Biochemist: The residue that stands out at this site is a glutamate on one of the target's strands, with an aspartate and a lysine for neighbours. A binder here has to satisfy acid and base side by side. The target is a blue (type 1) copper domain-containing protein from Bdellovibrionales, and the binder is a nanobody. I number both sequentially along the chains shown, not by an antibody scheme.

Target sequence: MKYAILVCLMFSAHVQAGEHTVTQKDKKFSQTEIKIKVGDSISFKNDEKDVTHNVYSLGPTNEFELKSQAPGEVSKVEFKKPGTTDVECAIHTGMKLKVTVEK

Starting nanobody: QVQLQESGGGLVQAGGSLRLSCAASGRTSSIYRMGWFRQAPGTEREFVAAILLKTGSTYYADSVKGRFTISIDKAKNTVYLQMNSLKPEDTAVYYCAAFAAEYRGGRRDYWGQGTQVTVSS

Structure prediction before any mutation:
């Protein structure tokens, strides 16, 4: 009696999270709003020559604070919850970015 | 609505100290950031210091770092600016600002009427 063992190979399709970039220059974010998917990340790059920034989100979803961010620094933030939040600089009141995170 | 009342301004000699106070009243539970700005005649209003209420993190303009300290008494909804080693260049009207989340999302800023600080040589 011969037994044939069928081995099923399961291939998992890995959905890659999107990676986005937002720069700060001339005391502005590179855009005023951005739409991303849950699990995506945004890299915040301080592209100033000699200006320090801060980048924070107030929540209630996707709260974060990137303390002081010196010129040339890049900081990556993952957005794990759906919703819209405002990202601001605590130093420059005119710097605002609306992030909309979609399912 | 948020109302801000500043106090503690005045005339002081160079090298001296002053402490500014800003009491917030009204719908204060939505305030997430408070800070101080200043404006000298013929200039734009400039950032001095800020504090994030949730974390207590503080930020300062380079021109005041090491000399000024922002702090908050959360029970009184009052932010302070301790100003030490004052210089004539610190002469300005100092404005308190509060930044609040709106009911339907979005953000709004509120400003006090300002208090004069004059630093003489």
């Amino acid at each position: 009696m011969k037994y044939a063992i069928l081995v099923c190979l399961m291939f998992s399709a890995h959905v890659q999270a999107g990676e986005h970039t937002v720069t700060q220059k001339d005391k502005k974010f590179s855009q005023t709003e951005i739409k991303i998917k849950v699990g995506d990340s945004i890299s915040f790059k301080n592209d100033e020559k000699d200006v320090t920034h801060n980048v924070y989100s107030l929540g209630p979803t996707n709260e974060f604070e990137l303390k002081s961010q010196a010129p040339g620094e890049v900081s990556k933030v993952e957005f794990k919850k759906p919703g819209t939040t405002d990202v601001e600089c605590a130093i420059h009141t005119g710097m605002k970015l609306k992030v909309t995170v979609e399912k | 609505q948020v109302q801000l009342q500043e106090s503690g301004g005045g005339l002081v000699q160079a090298g001296g100290s002053l402490r500014l106070s800003c009491a917030a009243s009204g719908r204060t539970s939505s305030i997430y950031r408070m800070g101080w700005f200043r404006q000298a005649p013929g200039t734009e209003r400039e950032f001095v210091a800020a504090i994030l209420l949730k974390t207590g993190s503080t930020y300062y303009a380079d021109s005041v770092k090491g000399r000024f300290t922002i702090s908050i008494d959360k029970a009184k909804n009052t932010v302070y600016l301790q100003m030490n080693s004052l210089k004539p260049e610190d002469t300005a009207v100092y404005y308190c600002a509060a930044f609040a989340a709106e009911y339907r999302g979005g953000r709004r800023d509120y400003w006090g009427q300002g208090t004069q600080v004059t630093v003489s040589s």

Structural biologist: That glutamate is E88, beside D86 and K96. In the starting model, the binder's R33 and R107 both form salt bridges with it. Bear in mind that a structure prediction model supplies every pose and ranking here, and no experiment has tested them.

Biochemist: Take Y32->F with G106->S. Y32, in CDR1, packs on the target's L58 and E88 and hydrogen-bonds to E88. G106, in CDR3, has no steady contact. What does this double mutant do?

Structural biologist: The predicted effect is strongly negative, and the parent stays as it is. The model finds no placement it trusts, so there are no new contacts to read. Phenylalanine keeps the ring but loses the hydroxyl, which may matter beside an acid. The serine could share the blame.

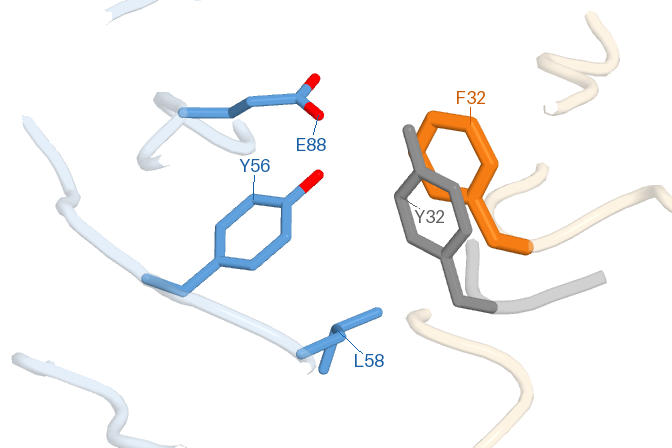
Binder mutation Y32->F, with the old side chain in gray, the new one in orange and target residues Y56, L58 and E88 in blue. Dashes in these pictures mark polar contacts in a single prediction; the description keeps to bonds found in a majority of the models.

Biochemist: Next, K54->N in CDR2, with G106->N. K54 packs on the target's E63 and forms a salt bridge with it, while G106 still touches nothing steadily.

Structural biologist: This mutant is predicted to bind much more weakly, again without a dependable pose, so the parent is kept. Asparagine is shorter and uncharged, so it cannot replace the salt bridge to E63. The two mutations are not separated, though.

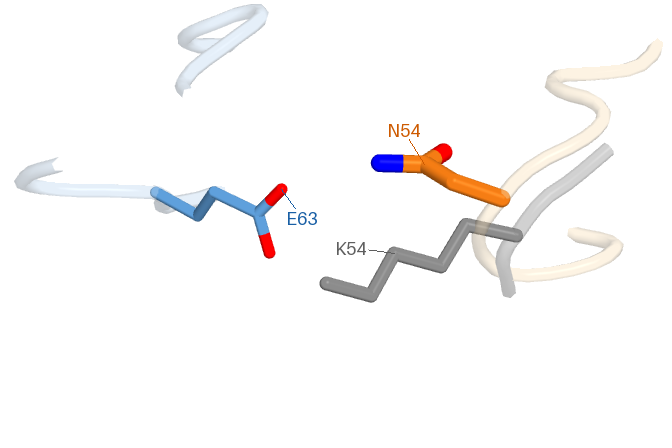
Binder mutation K54->N, shown with target residue E63.

Biochemist: What about T55->Y in CDR2 together with D109->E in CDR3? T55 hydrogen-bonds to the target's E65, and D109 has no steady contact.

Structural biologist: Predicted binding is improved, and both mutations carry forward into a new parent. Y55 packs on Y56, F64 and E65, and its side chain hydrogen-bonds to the backbone of S57 and F64. E109 only grazes T93. Nearby, L52 now packs on A90, and K54 adds a hydrogen bond to the backbone of L58. The larger aromatic surface at 55 probably helps, but the pair was scored together.

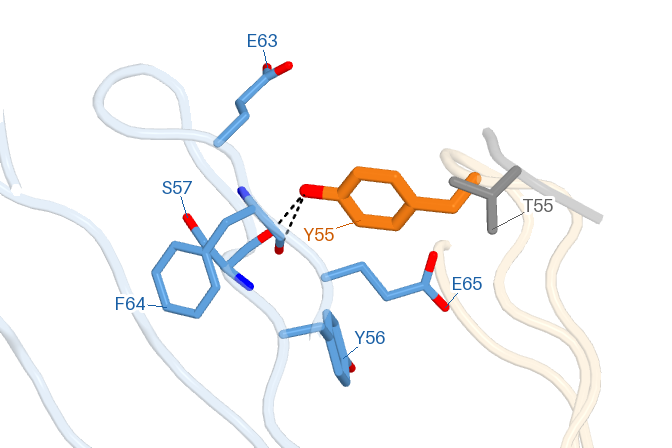
Binder mutation T55->Y, shown with target residues Y56, S57, E63, F64 and E65.

Biochemist: With Y55 in the parent, consider Y55->D plus Y32->W. Y55 has the contacts you just listed, and Y32 still packs on L58 and E88 and hydrogen-bonds to E88.

Structural biologist: By the score this mutant is far inferior, with no reliable pose, and the parent holds. Aspartate gives up the ring and puts a negative charge near the target's E63 and E65, a likely source of repulsion. Tryptophan at 32 may also contribute.

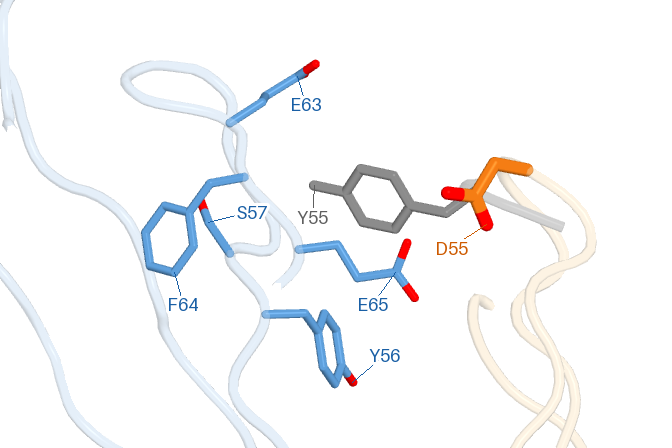
Binder mutation Y55->D laid onto the earlier design's pose, with target residues Y56, S57, E63, F64 and E65.

Biochemist: Then Y55->N with L52->G. L52, in CDR2, packs on the target's Y56 and A90.

Structural biologist: It is predicted to bind far worse, so neither mutation is kept. The pose is not trustworthy here either. Both changes strip away nonpolar surface, which plausibly weakens the CDR2 contact, but we can't say which one costs more.

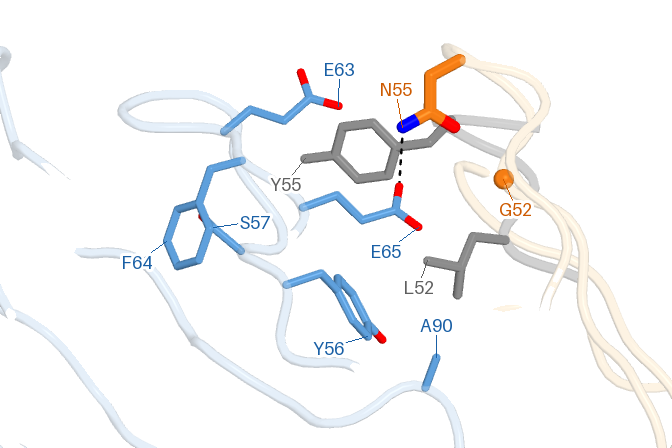
Binder mutations Y55->N and L52->G, shown with target residues Y56, S57, E63, F64, E65 and A90.

Biochemist: L52->Y on its own would keep a large side chain against Y56 and A90.

Structural biologist: Even so, the predicted effect is strongly negative, and the parent keeps L52. This is a single mutation, so the loss belongs to it. With no confident placement, the cause stays open; tyrosine may simply be too bulky for the space leucine fills.

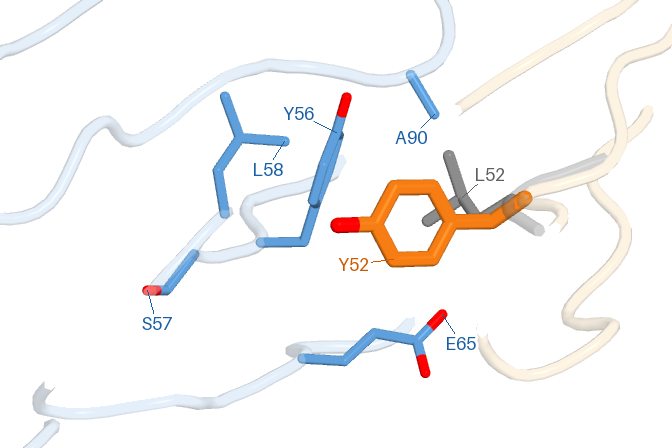
Binder mutation L52->Y laid onto the earlier design's pose, with target residues Y56, S57, L58, E65 and A90.

Biochemist: Now two glycines in CDR3: F99->G and R107->G. F99 packs on the target's T93. R107 packs on L58 and D86 and forms salt bridges with D86 and E88, but it also sits close to K96, a like charge.

Structural biologist: This mutant is superior by the score and becomes the parent, with both glycines. G99 has no steady contact, and G107 lightly touches L58, E88 and K96. The backbone of G106 now hydrogen-bonds to D86, while E109 packs on T93 but lies near E88, another acid. Losing two salt bridges would not suggest a gain. Glycine's flexibility may let the loop settle differently, but the pair leaves the credit shared.

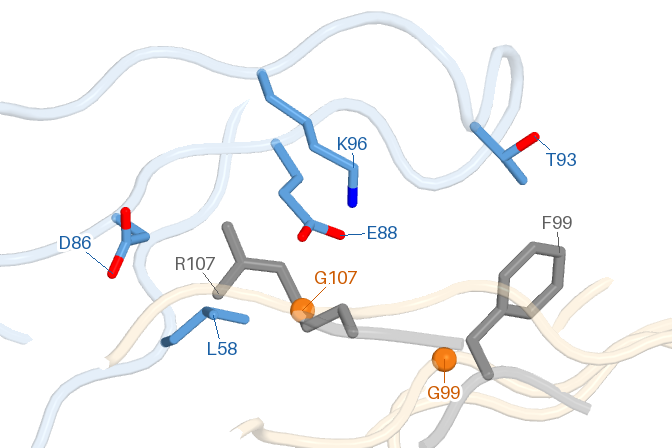
Binder mutations R107->G and F99->G, shown with target residues L58, D86, E88, T93 and K96.

Biochemist: How much does that glycine matter? G107->A adds a single methyl group where G107 has only light contacts.

Structural biologist: A great deal, it seems: predicted binding is sharply reduced, and G107 stays. A107 still makes only light contacts, with L58, D86, E88 and K96. Elsewhere, E109 loses its salt bridge with K96 and its closeness to E88. The loop may not tolerate the extra methyl, though the contacts don't fully account for so large a drop.

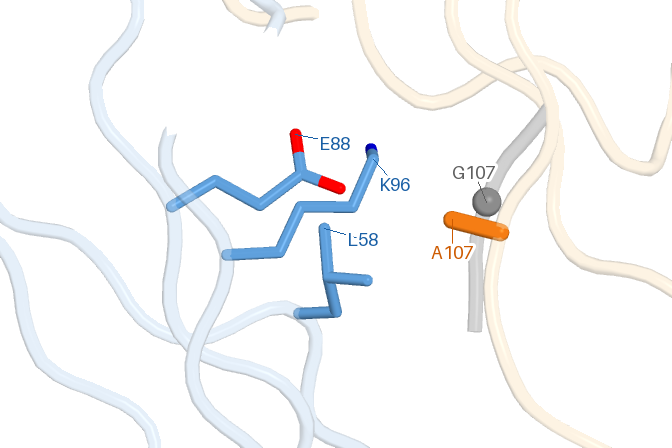
Binder mutation G107->A, shown with target residues L58, E88 and K96.

Biochemist: R33->F in CDR1 removes a charge. R33 hydrogen-bonds to the target's Y56, forms a salt bridge with E88 and packs on A90, although K96 is a like charge nearby.

Structural biologist: The mutant is predicted to bind worse, a plain loss rather than a large one, and R33 remains. F33 packs on T93 instead, and K54 gains packing on L58. Y59 loses its hydrogen bond to N54 and its packing on A90. Phenylalanine cannot pair with E88's charge, which probably outweighs the new contacts.

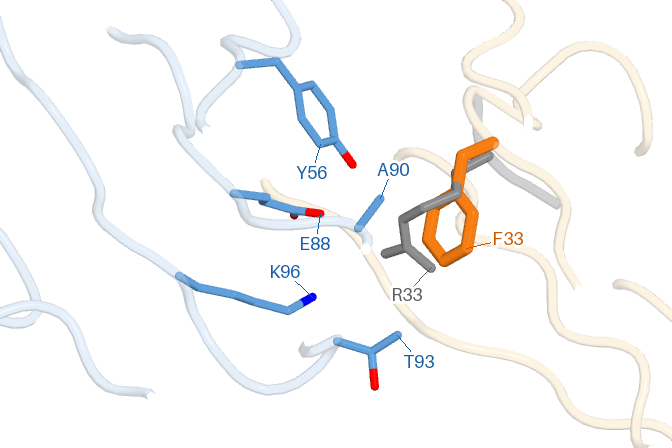
Binder mutation R33->F, shown with target residues Y56, E88, A90, T93 and K96.

Biochemist: Y32->F returns, now with L52->E. In this parent Y32 packs on Y56, L58 and E88 and hydrogen-bonds to E88, while L52 packs on Y56 and A90.

Structural biologist: Predicted binding falls steeply, and the parent is unchanged. There is no pose to trust. Glutamate replaces a greasy side chain with a charged one at a nonpolar contact, a likely penalty, but the loss of Y32's hydroxyl is mixed in.

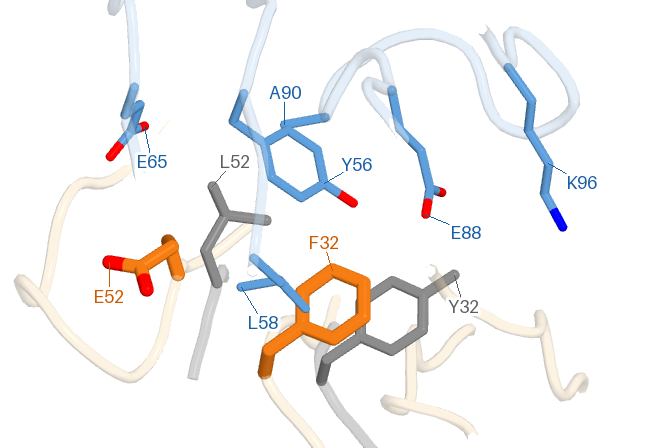
Binder mutations Y32->F and L52->E, shown with target residues Y56, L58, E65, E88, A90 and K96.

Biochemist: Y59->W in CDR2 comes with G106->D. Y59 hydrogen-bonds to the target's N54 and E65 and packs on N54, K67 and A90. G106 offers its backbone to D86.

Structural biologist: This one is far inferior by the score, with no settled pose, and neither change is adopted. An aspartate at 106 would put a negative charge near D86, a plausible problem. Tryptophan's part can't be separated from it.

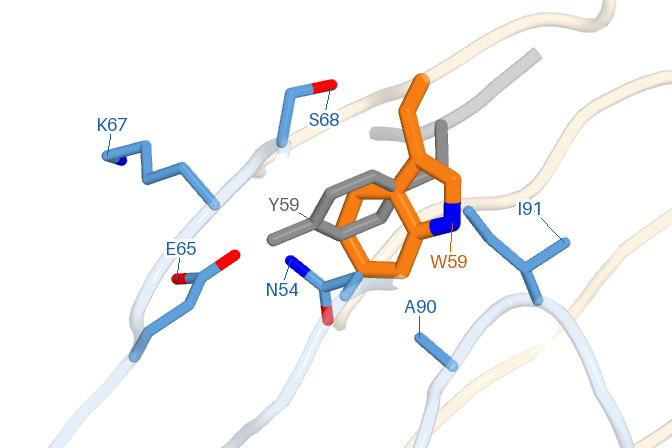
Binder mutation Y59->W, shown with target residues N54, E65, K67, S68, A90 and I91.

Biochemist: And Y59->Q with Y55->S? Y59 has the same contacts as before, and Y55 now also hydrogen-bonds to S57 itself.

Structural biologist: The pair is predicted to bind much more weakly, so both tyrosines stay. The pose is again unreliable. Two aromatic rings are lost at once, probably along with much of the CDR2 packing, and the shares can't be divided.

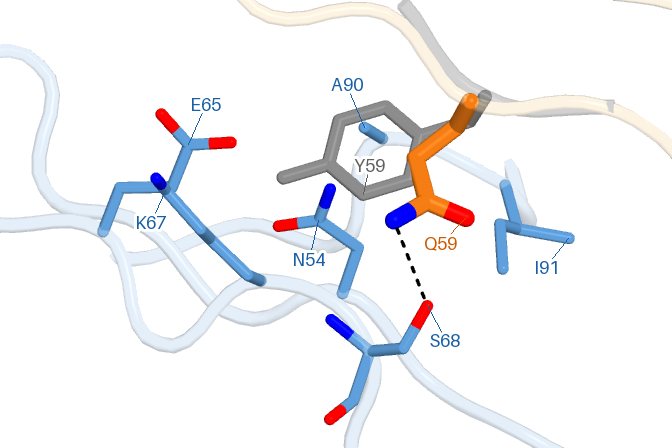
Binder mutation Y59->Q, shown with target residues N54, E65, K67, S68, A90 and I91.

Biochemist: Y55->T restores the starting residue at 55, with E109->L alongside. E109 packs on T93 and pairs with K96, though E88 is a like charge nearby.

Structural biologist: The predicted effect is strongly negative, and the parent stands. No placement is convincing. Leucine cannot form the salt bridge to K96, and threonine has no ring, so either change could be responsible.

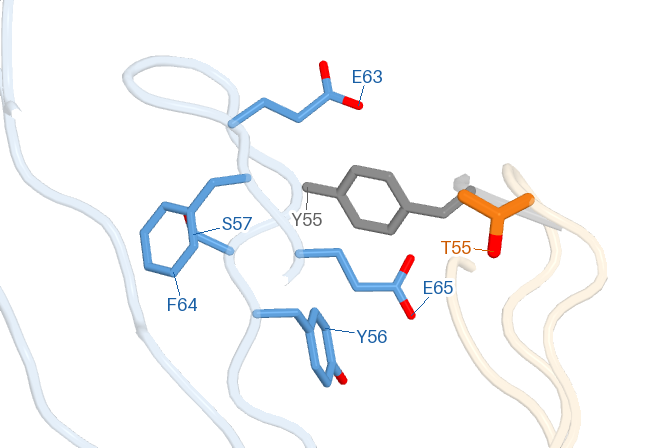
Binder mutation Y55->T, shown with target residues Y56, S57, E63, F64 and E65.

Biochemist: Y55->W keeps an aromatic ring, but it arrives with R33->S, which removes the partner of E88.

Structural biologist: It is predicted to bind far worse, and the parent keeps Y55 and R33. W55 does pack on Y56, L58, F64 and E65, but Y55's hydrogen bonds are gone. S33 has no steady contact, and E109 loses its salt bridge with K96. Y59 gains packing on I91. Packing alone apparently doesn't make up for the lost polar contacts.

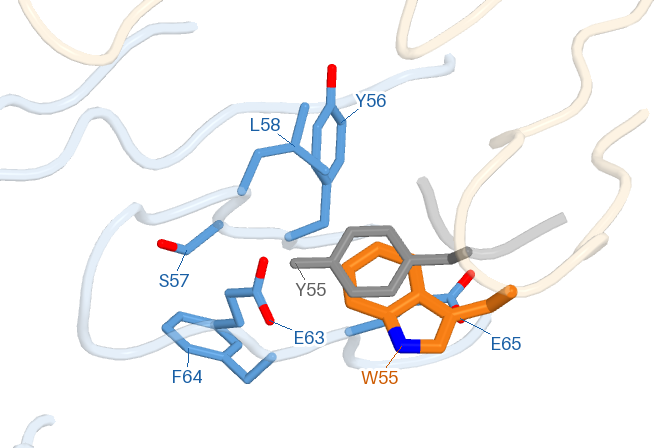
Binder mutation Y55->W, shown with target residues Y56, S57, L58, E63, F64 and E65.

Biochemist: R33->F again, this time with Y59->R, which places a positive charge near the target's E65 but also near K67.

Structural biologist: Predicted binding is much reduced, and neither mutation is kept. R33->F alone was a smaller loss, so the combination fares worse, but without a reliable pose the contacts can't say why. Repulsion from K67 is one possibility.

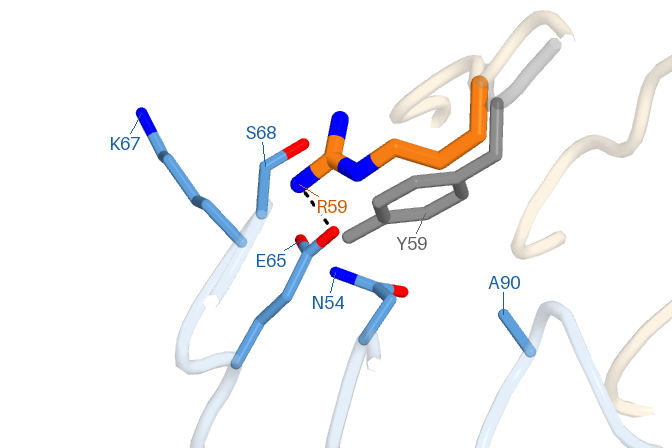
Binder mutation Y59->R, shown with target residues N54, E65, K67, S68 and A90.

Biochemist: Y59->I, alone, gives up the ring and the hydroxyl that reaches N54 and E65.

Structural biologist: Yet this mutant is predicted to bind more tightly, and I59 enters the parent. It packs only on A90. Y55 gains packing on E63, and the backbone of G107 hydrogen-bonds to K96, while L52 no longer packs on A90. A compact, greasy side chain may suit A90, but the contacts alone don't explain the gain.

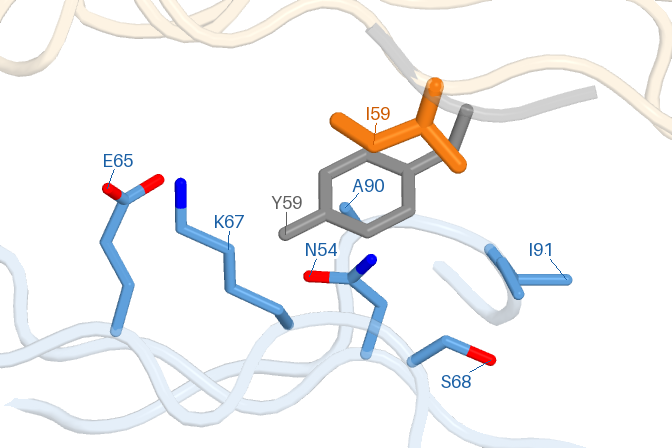
Binder mutation Y59->I, shown with target residues N54, E65, K67, S68, A90 and I91.

Biochemist: Y55->R would set a positive charge beside E63 and E65. It comes with R33->V, which removes one beside E88.

Structural biologist: The score puts it far below the parent, which is retained. No pose is dependable. Valine can't pair with E88, and arginine lacks Y55's aromatic ring; the charge near two acids evidently doesn't rescue the pair.

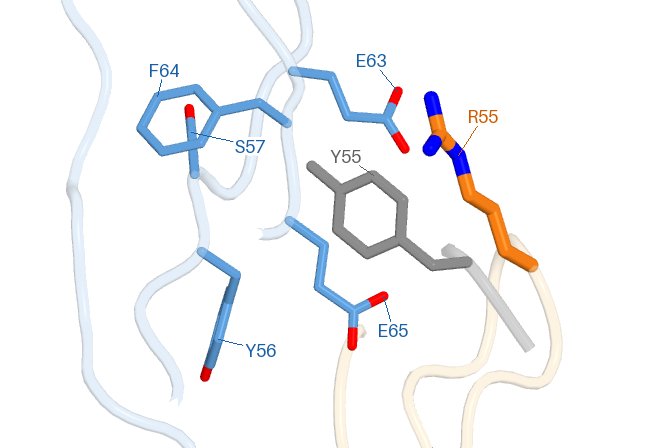
Binder mutation Y55->R, shown with target residues Y56, S57, E63, F64 and E65.

Biochemist: Y32->Q, by itself, keeps a polar group but no ring. Y32 packs on Y56, L58 and E88 and hydrogen-bonds to E88.

Structural biologist: The predicted effect is strongly negative, so Y32 stays. Q32 packs only on L58, the hydrogen bond to E88 is gone, and Y55 loses its bond to S57. Glutamine is polar but not aromatic, and that probably costs the packing.

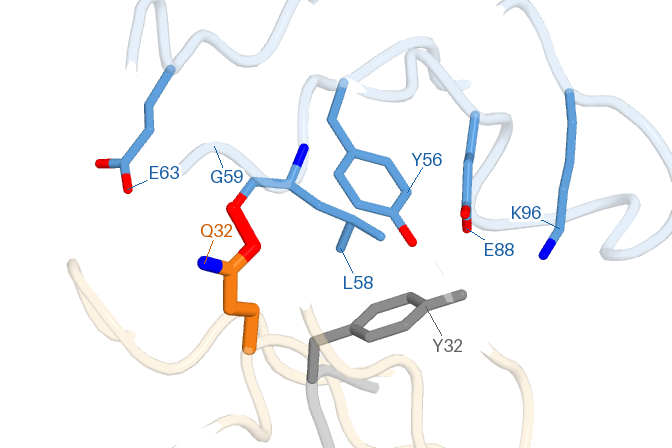
Binder mutation Y32->Q, shown with target residues Y56, L58, G59, E63, E88 and K96.

Biochemist: So which design ranks best overall?

Structural biologist: The parent carrying T55->Y, D109->E, F99->G, R107->G and Y59->I. It is predicted to bind far better than the start.

Best design: QVQLQESGGGLVQAGGSLRLSCAASGRTSSIYRMGWFRQAPGTEREFVAAILLKYGSTIYADSVKGRFTISIDKAKNTVYLQMNSLKPEDTAVYYCAAGAAEYRGGGREYWGQGTQVTVSS

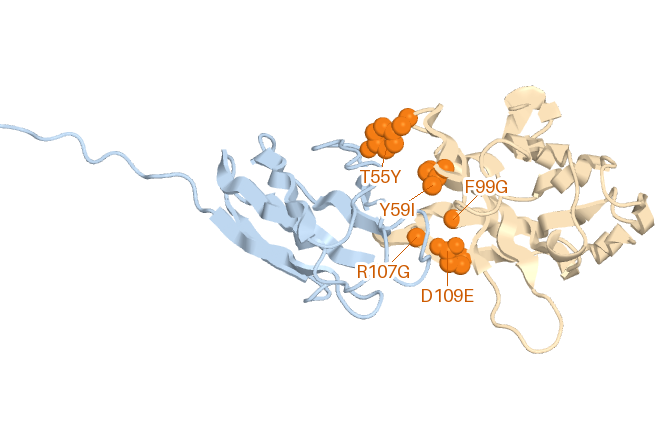
The whole final complex, with the target in pale blue, the binder in pale orange and the side chains that differ from the start as orange spheres.

Biochemist: What does this target want from a binder?

Structural biologist: The predictions favor a tyrosine at 32, with both ring and hydroxyl, against L58 and E88. They favor a positive charge at 33 to pair with E88, and leucine at 52, since tyrosine there fails alone. Tyrosine looks best at 55, where it meets Y56, F64 and E65, although every change there came with another. At 59, isoleucine against A90 beats tyrosine, while tryptophan, glutamine and arginine fail only in pairs.

Biochemist: And the charged edges?

Structural biologist: K54 suits E63, and an acid at 109 can pair with K96, but both rest on paired tests. Glycine at 107 is firmer, because even alanine is costly. Glycine at 106 looks wise, with less certainty. What to avoid is losing the charge facing E88, trading Y32 for a side chain with only a ring or only polarity, or adding bulk at 52 or 107.